A phenylalanine on one strand of the target, a lipocalin-like protein from Algoriphagus, lay at the center of the binding site. The starting design, an 83-residue minibinder, paired its third strand with that target strand and laid its first helix over the aromatic ring. All structures and effects on binding described here were computed, and none was measured.

Target sequence: MKISFNLVLVVFLFSNRTCSQSINENLIGHWLYVGTEETKKGEIECPDLLVLNKNGNYSILNDCYGGDIENPIVEQGQWKFDPKENKILLTNRKFFGNYIFHDSVPILQLYVKMSTDKLLNICFDREECIIENYENILG

Starting design: SRPLEMFEAFLRGRGNVSDERIAEIIEEVEEAAKRPIERLAFELDDPEGDENYELYLLVKVIRQGEDLQLWVATKRVPKEDDQ

Binder P3, M6, F7 and F10 surrounded this residue, target F101, while binder L68, L70 and V72 made backbone hydrogen bonds to target D103, F101 and Y99, respectively. Each variant was built on, and compared with, the best design up to that point, termed the working design. Substitutions always refer to the binder.

D67->A was predicted to benefit binding relative to the starting design. Binder D67, on strand 3, had rested against target D103 and V105, placing two negative charges close together. Alanine only grazed this loop, so the gain probably came from relieving repulsion. The substitution was carried forward.

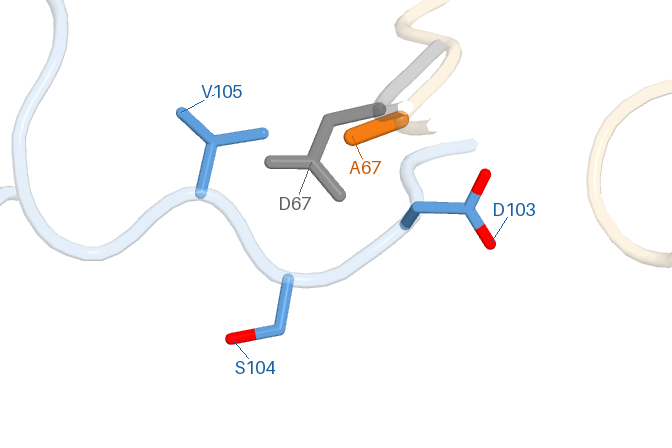
D67->A beside target D103, S104 and V105, with the old side chain in gray, the new one in orange and target residues in blue. The close-ups each come from a single predicted structure, whose polar contacts are dashed; the description keeps to bonds found in a majority of the models.

For R39->F + Q64->N, the prediction was that binding fell sharply. On binder strand 1, R39 had hydrogen-bonded to target Y33 and formed salt bridges with target D48 and E132, an acidic setting ill suited to phenylalanine. On strand 2, Q64 had hydrogen-bonded to the backbone of target Q109 and F124. The variant could not be placed reliably on the target, and either substitution could have been responsible.

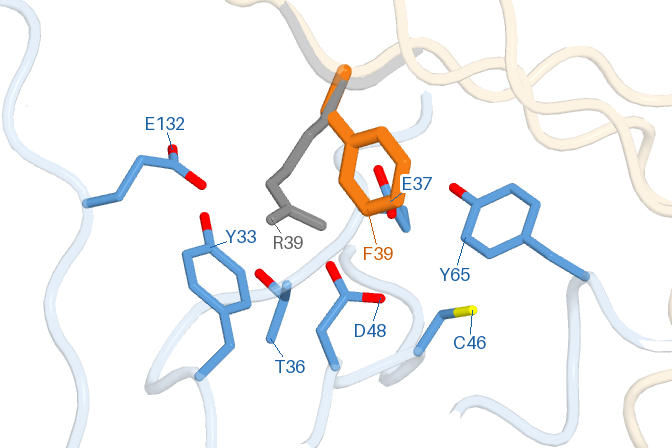
R39->F, overlaid on the earlier design's pose, near target Y33, D48 and E132.

W71->H came out with poorer predicted binding. The tryptophan on binder strand 3 had covered target Y65, V74, F95, I100 and H102, whereas histidine retained only I100. A smaller, more polar ring appeared to be a poor match for this largely hydrophobic patch.

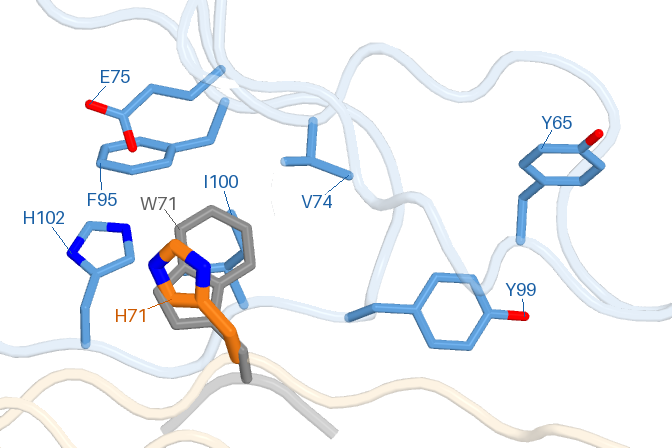
W71->H among target Y65, V74, F95, I100 and H102.

Q69->M + V72->P, both on strand 3, was likely neutral for binding in the prediction. Methionine gave up the hydrogen bond from binder Q69 to target R93, but kept contact with target H102 and V105 and reached L108. Proline, which has no amide hydrogen, lost the backbone bond to target Y99 while still touching F101. New nonpolar contact may have offset these losses. The pair was not retained.

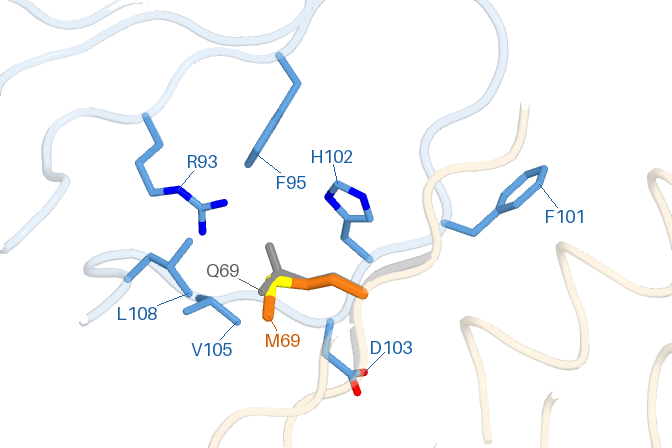
Q69->M near target R93, H102, V105 and L108.

With I62->F + Q69->H, modelled binding went down. Phenylalanine on binder strand 2 added target L108 to the existing contact with F124. Histidine stayed against target H102 and V105 without bonding to R93, and binder W71 lost target F95. Two new rings may have disturbed the neighboring packing, although their effects were not separated.

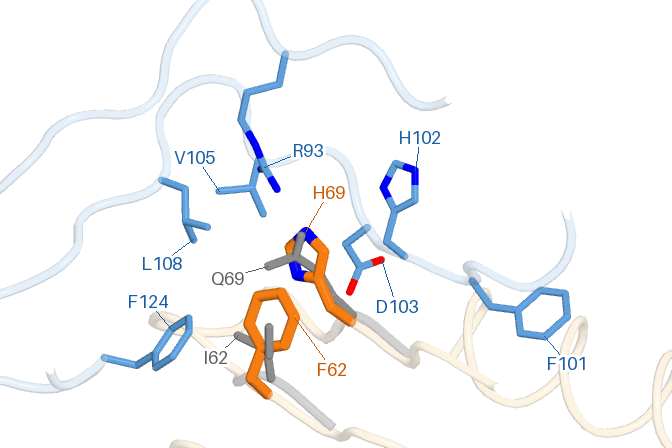
Q69->H and I62->F near target R93, H102, L108 and F124.

The computed result for W71->F + E80->A was improved binding. Phenylalanine touched less of the target than tryptophan had, but held both target F95 and I100, whereas histidine had lost F95. Binder position 80, in a loop, had no persistent target contact before or after. A compact nonpolar ring may have fitted better, though removal of the glutamate's charge could also have contributed. Both substitutions joined D67->A in the working design.

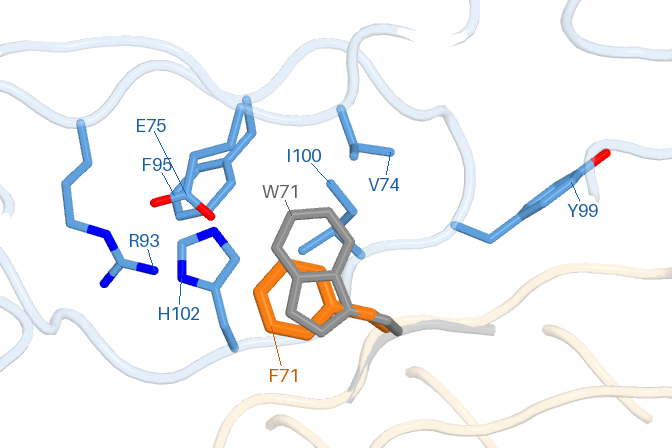
W71->F near target V74, F95, I100 and H102.

P3->Y + L68->Y was predicted to be strongly detrimental to binding. In binder helix 1, tyrosine kept the proline's contacts with target F101 and H102 but lost D103. On strand 3, Y68 preserved the backbone bonds to target D103. These modest differences did not explain so large a decline, although two bulky rings may have been difficult to accommodate.

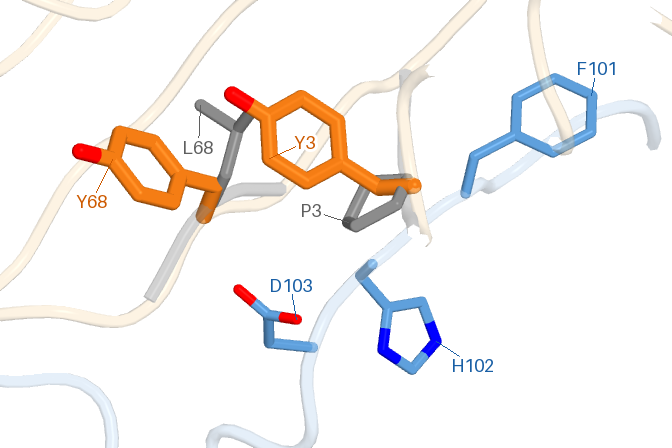
P3->Y and L68->Y beside target F101, H102 and D103.

For A41->V + Y56->F, predicted binding stayed about level. Valine on binder strand 1 touched target E37, as alanine had, and phenylalanine on strand 2 lay against target T39 and I44, as tyrosine had. The tyrosine hydroxyl therefore seemed dispensable. The working design was unchanged.

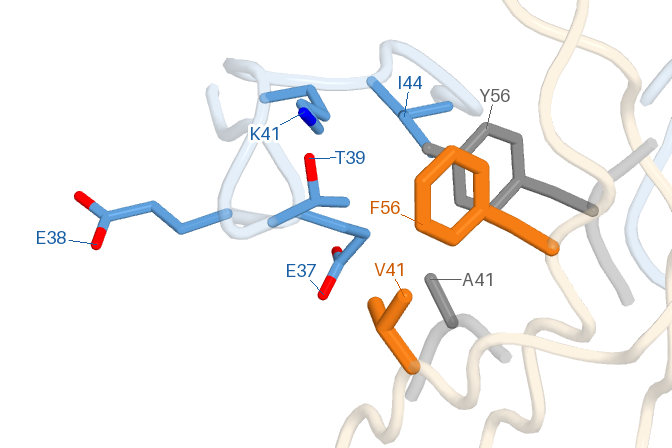
A41->V and Y56->F near target E37, T39 and I44.

R35->H + Q69->N gave poorer computed binding. Binder loop residue 35 exchanged contact with target I130 for a hydrogen bond to E128, and binder I37 also lost target I130. The shorter asparagine at 69 kept target H102 but reached neither R93 nor V105. Reduced coverage of these hydrophobic side chains was a plausible cause, since loss of the R93 bond had been tolerated in the methionine variant.

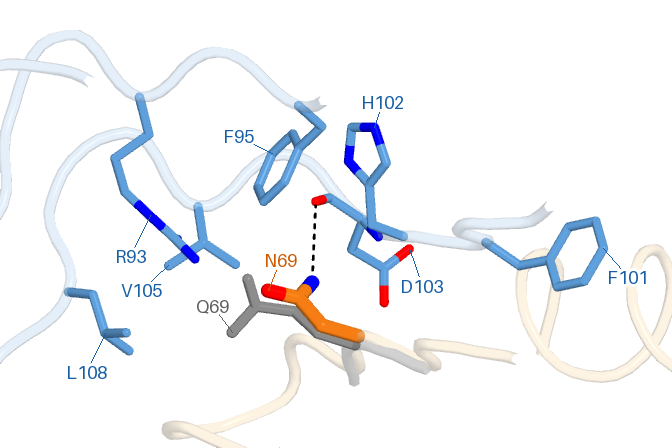
Q69->N near target R93, H102 and V105.

F7->L was likely detrimental to binding, according to the prediction. Leucine in binder helix 1 still touched target F101, so the decline did not reflect a vanished contact. The larger aromatic side chain may have enclosed the target ring more fully or supported the helix better.

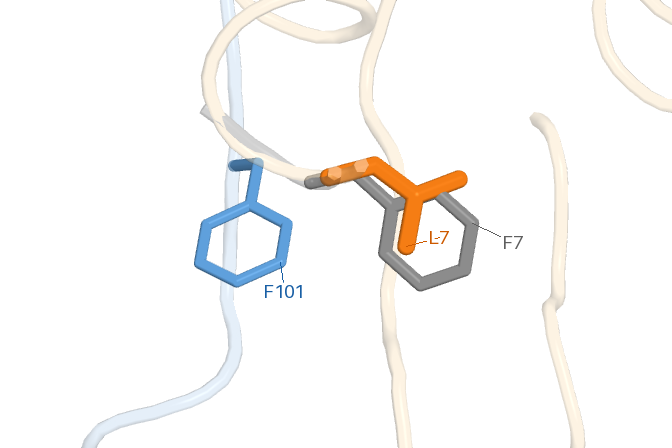
F7->L against target F101.

With E66->K + F71->M, binding was predicted to drop. Binder loop residue 66 only brushed target D103 with either charge. Methionine at 71 touched target Y65, V74 and I100 but lost F95, as histidine had. This suggested a preference for a nonpolar ring able to reach target F95, although the charge reversal was not tested alone.

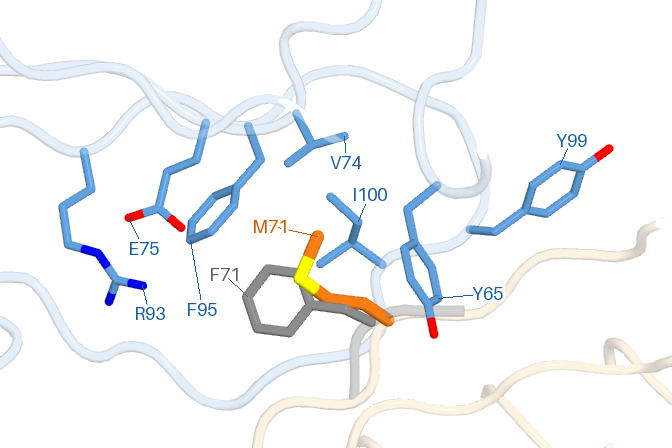
F71->M among target Y65, V74, F95 and I100.

P3->I + A73->S left modelled binding essentially unaffected. Isoleucine preserved the contacts of binder P3 with target F101, H102 and D103. Serine on strand 3 remained against target C64 and added hydrogen bonds to the backbone of target C64, G66 and G67. These brought no net benefit, perhaps because burying a hydroxyl costs favorable interactions with water. Neither substitution was kept.

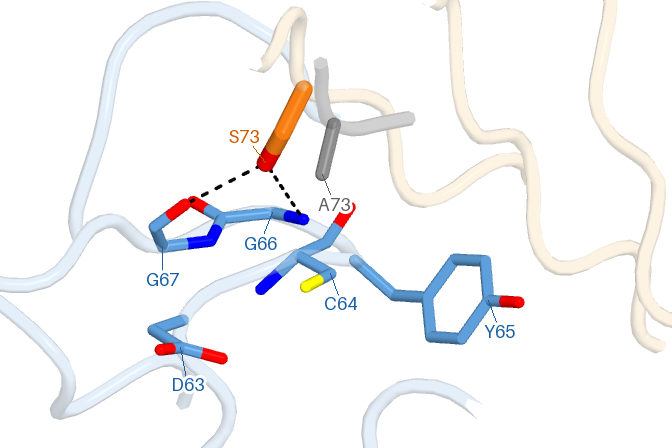
A73->S beside target C64, Y65, G66 and G67.

L40->F was predicted to be roughly neutral for binding. The leucine on binder strand 1 had been at the very margin of target E37, and phenylalanine made no lasting target contact, so the position apparently contributed little. The salt bridge from binder E54 to target K41 also disappeared without evident cost. The leucine was kept.

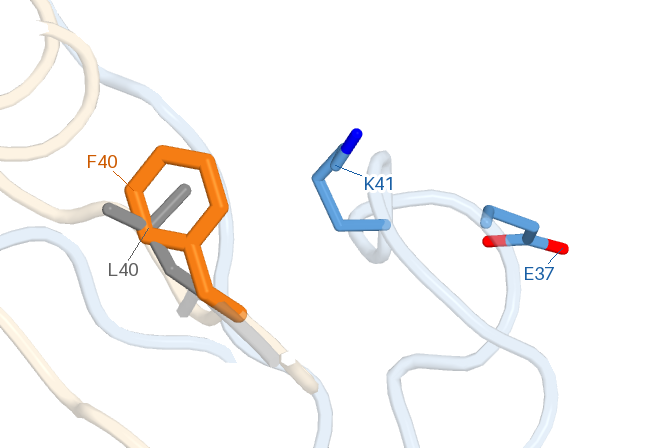
L40->F near target E37 and K41.

For P36->L + Q64->V, computed binding was far lower. Binder loop residue P36 had rested on target F124, D125 and E128, while binder Q64 had touched target L108 and Q109 in addition to making its hydrogen bonds. No dependable bound arrangement emerged. Leucine may have loosened a loop that proline had stiffened, or valine may have been too short to replace the glutamine's contacts.

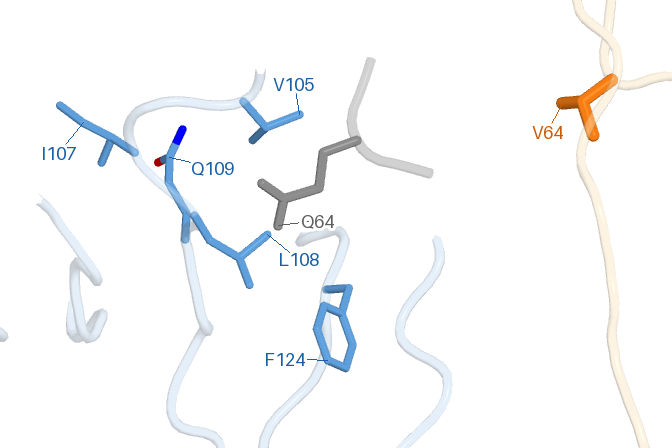
Q64->V, overlaid on the earlier design's pose, near target L108, Q109 and F124.

The outcome for Q64->N + A67->L was much poorer predicted binding. Again the complex was too uncertain for new contacts to be assigned. Asparagine offered binder position 64 the same amide with less reach, and leucine added bulk where binder A67 had skirted target D103, S104 and V105. Both variants containing N64 had declined steeply, which cast suspicion on it without isolating it.

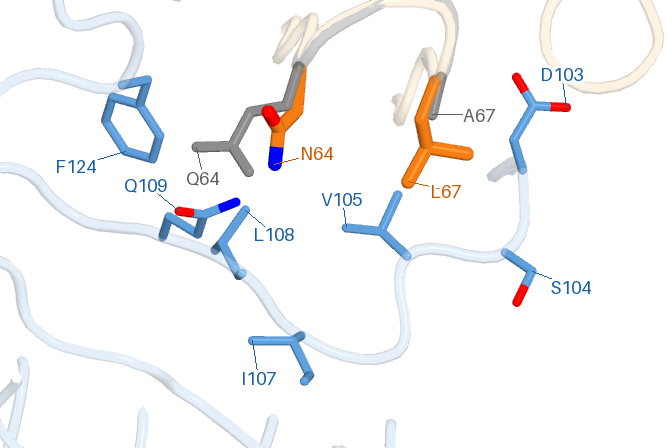
Q64->N and A67->L, overlaid on the earlier design's pose, near target D103, V105, Q109 and F124.

E54->D + Q64->I, both on strand 2, was likely beneficial for binding in the prediction. Aspartate maintained the salt bridge to target K41. Isoleucine gave up the glutamine's hydrogen bonds and settled against target V105 and L108, while binder R63 gained a salt bridge to target E128 and binder L58 and K60 gained contact with target Y65. The hydrogen bonds at 64 were thus replaceable, perhaps by a nonpolar side chain with more reach than valine, although D54 may have shared in the gain. Both substitutions entered the working design.

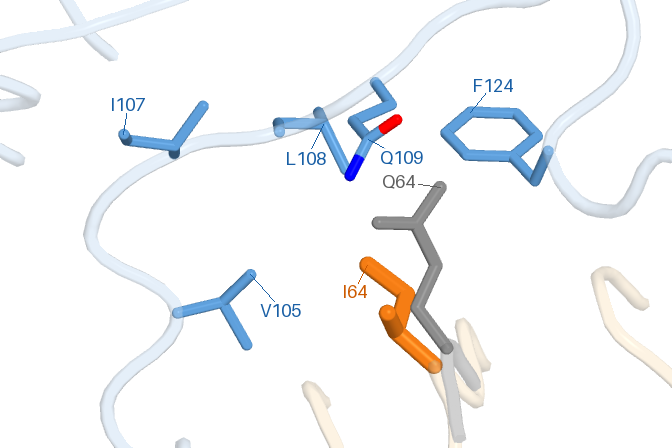
Q64->I near target V105, L108, Q109 and F124.

With F10->H + I37->W, modelled binding decreased. Histidine in binder helix 1 still touched target Y99 and F101, but placed a more polar ring against them. Tryptophan on strand 1 kept the isoleucine's contacts with target F124, I130 and E132, added Y33 and I131, and hydrogen-bonded to the I130 backbone. Either the histidine outweighed these additions or the tryptophan fitted poorly despite them. The pair was not adopted.

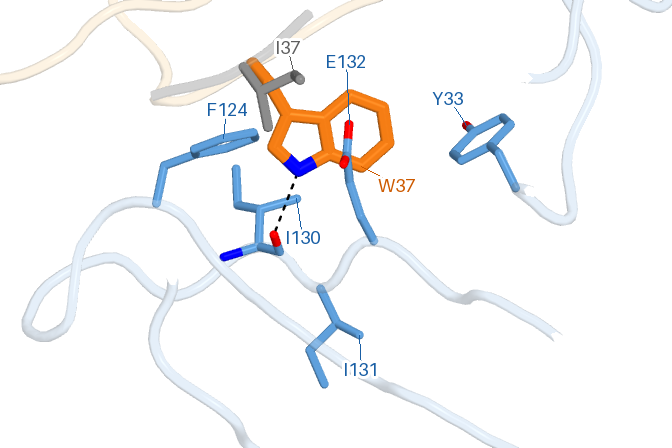
I37->W among target Y33, F124, I130, I131 and E132.

The best design overall carried E54->D + Q64->I + D67->A + W71->F + E80->A. Its predicted binding was far better than that of the starting design, and its interface was modelled with confidence.

Final design: SRPLEMFEAFLRGRGNVSDERIAEIIEEVEEAAKRPIERLAFELDDPEGDENYDLYLLVKVIRIGEALQLFVATKRVPKADDQ

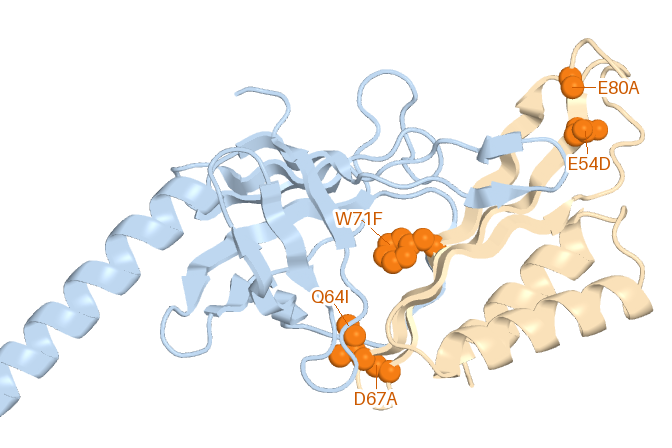
The final complex, with the target in pale blue, the binder in pale orange and side chains that differ from the start as orange spheres.

Taken together, the predictions favored a binder that paired its backbone with target Y99, F101 and D103 through positions 68, 70 and 72 and covered the hydrophobic surface on either side. Phenylalanine was preferred to leucine at binder position 7, against target F101, and was retained at 10. The favored design also had phenylalanine at 71, against target F95 and I100, isoleucine at 64, against target V105 and L108, and a small uncharged residue at 67, beside target D103. Around these, it kept binder P36 and I37 near target I130, R39 toward target E132, K60 toward target D48, Q69 toward target R93 and an acid at 54 toward target K41, though none of these was tested alone.

The clearest features to avoid were an acid at binder position 67, histidine at 71 and leucine at 7. Asparagine or valine at 64, histidine or asparagine at 69, methionine at 71, loss of R39 or P36, and tyrosines at 3 and 68 were disfavored less certainly, because each came with a second substitution. Additional contacts or hydrogen bonds did not in themselves ensure better predicted binding.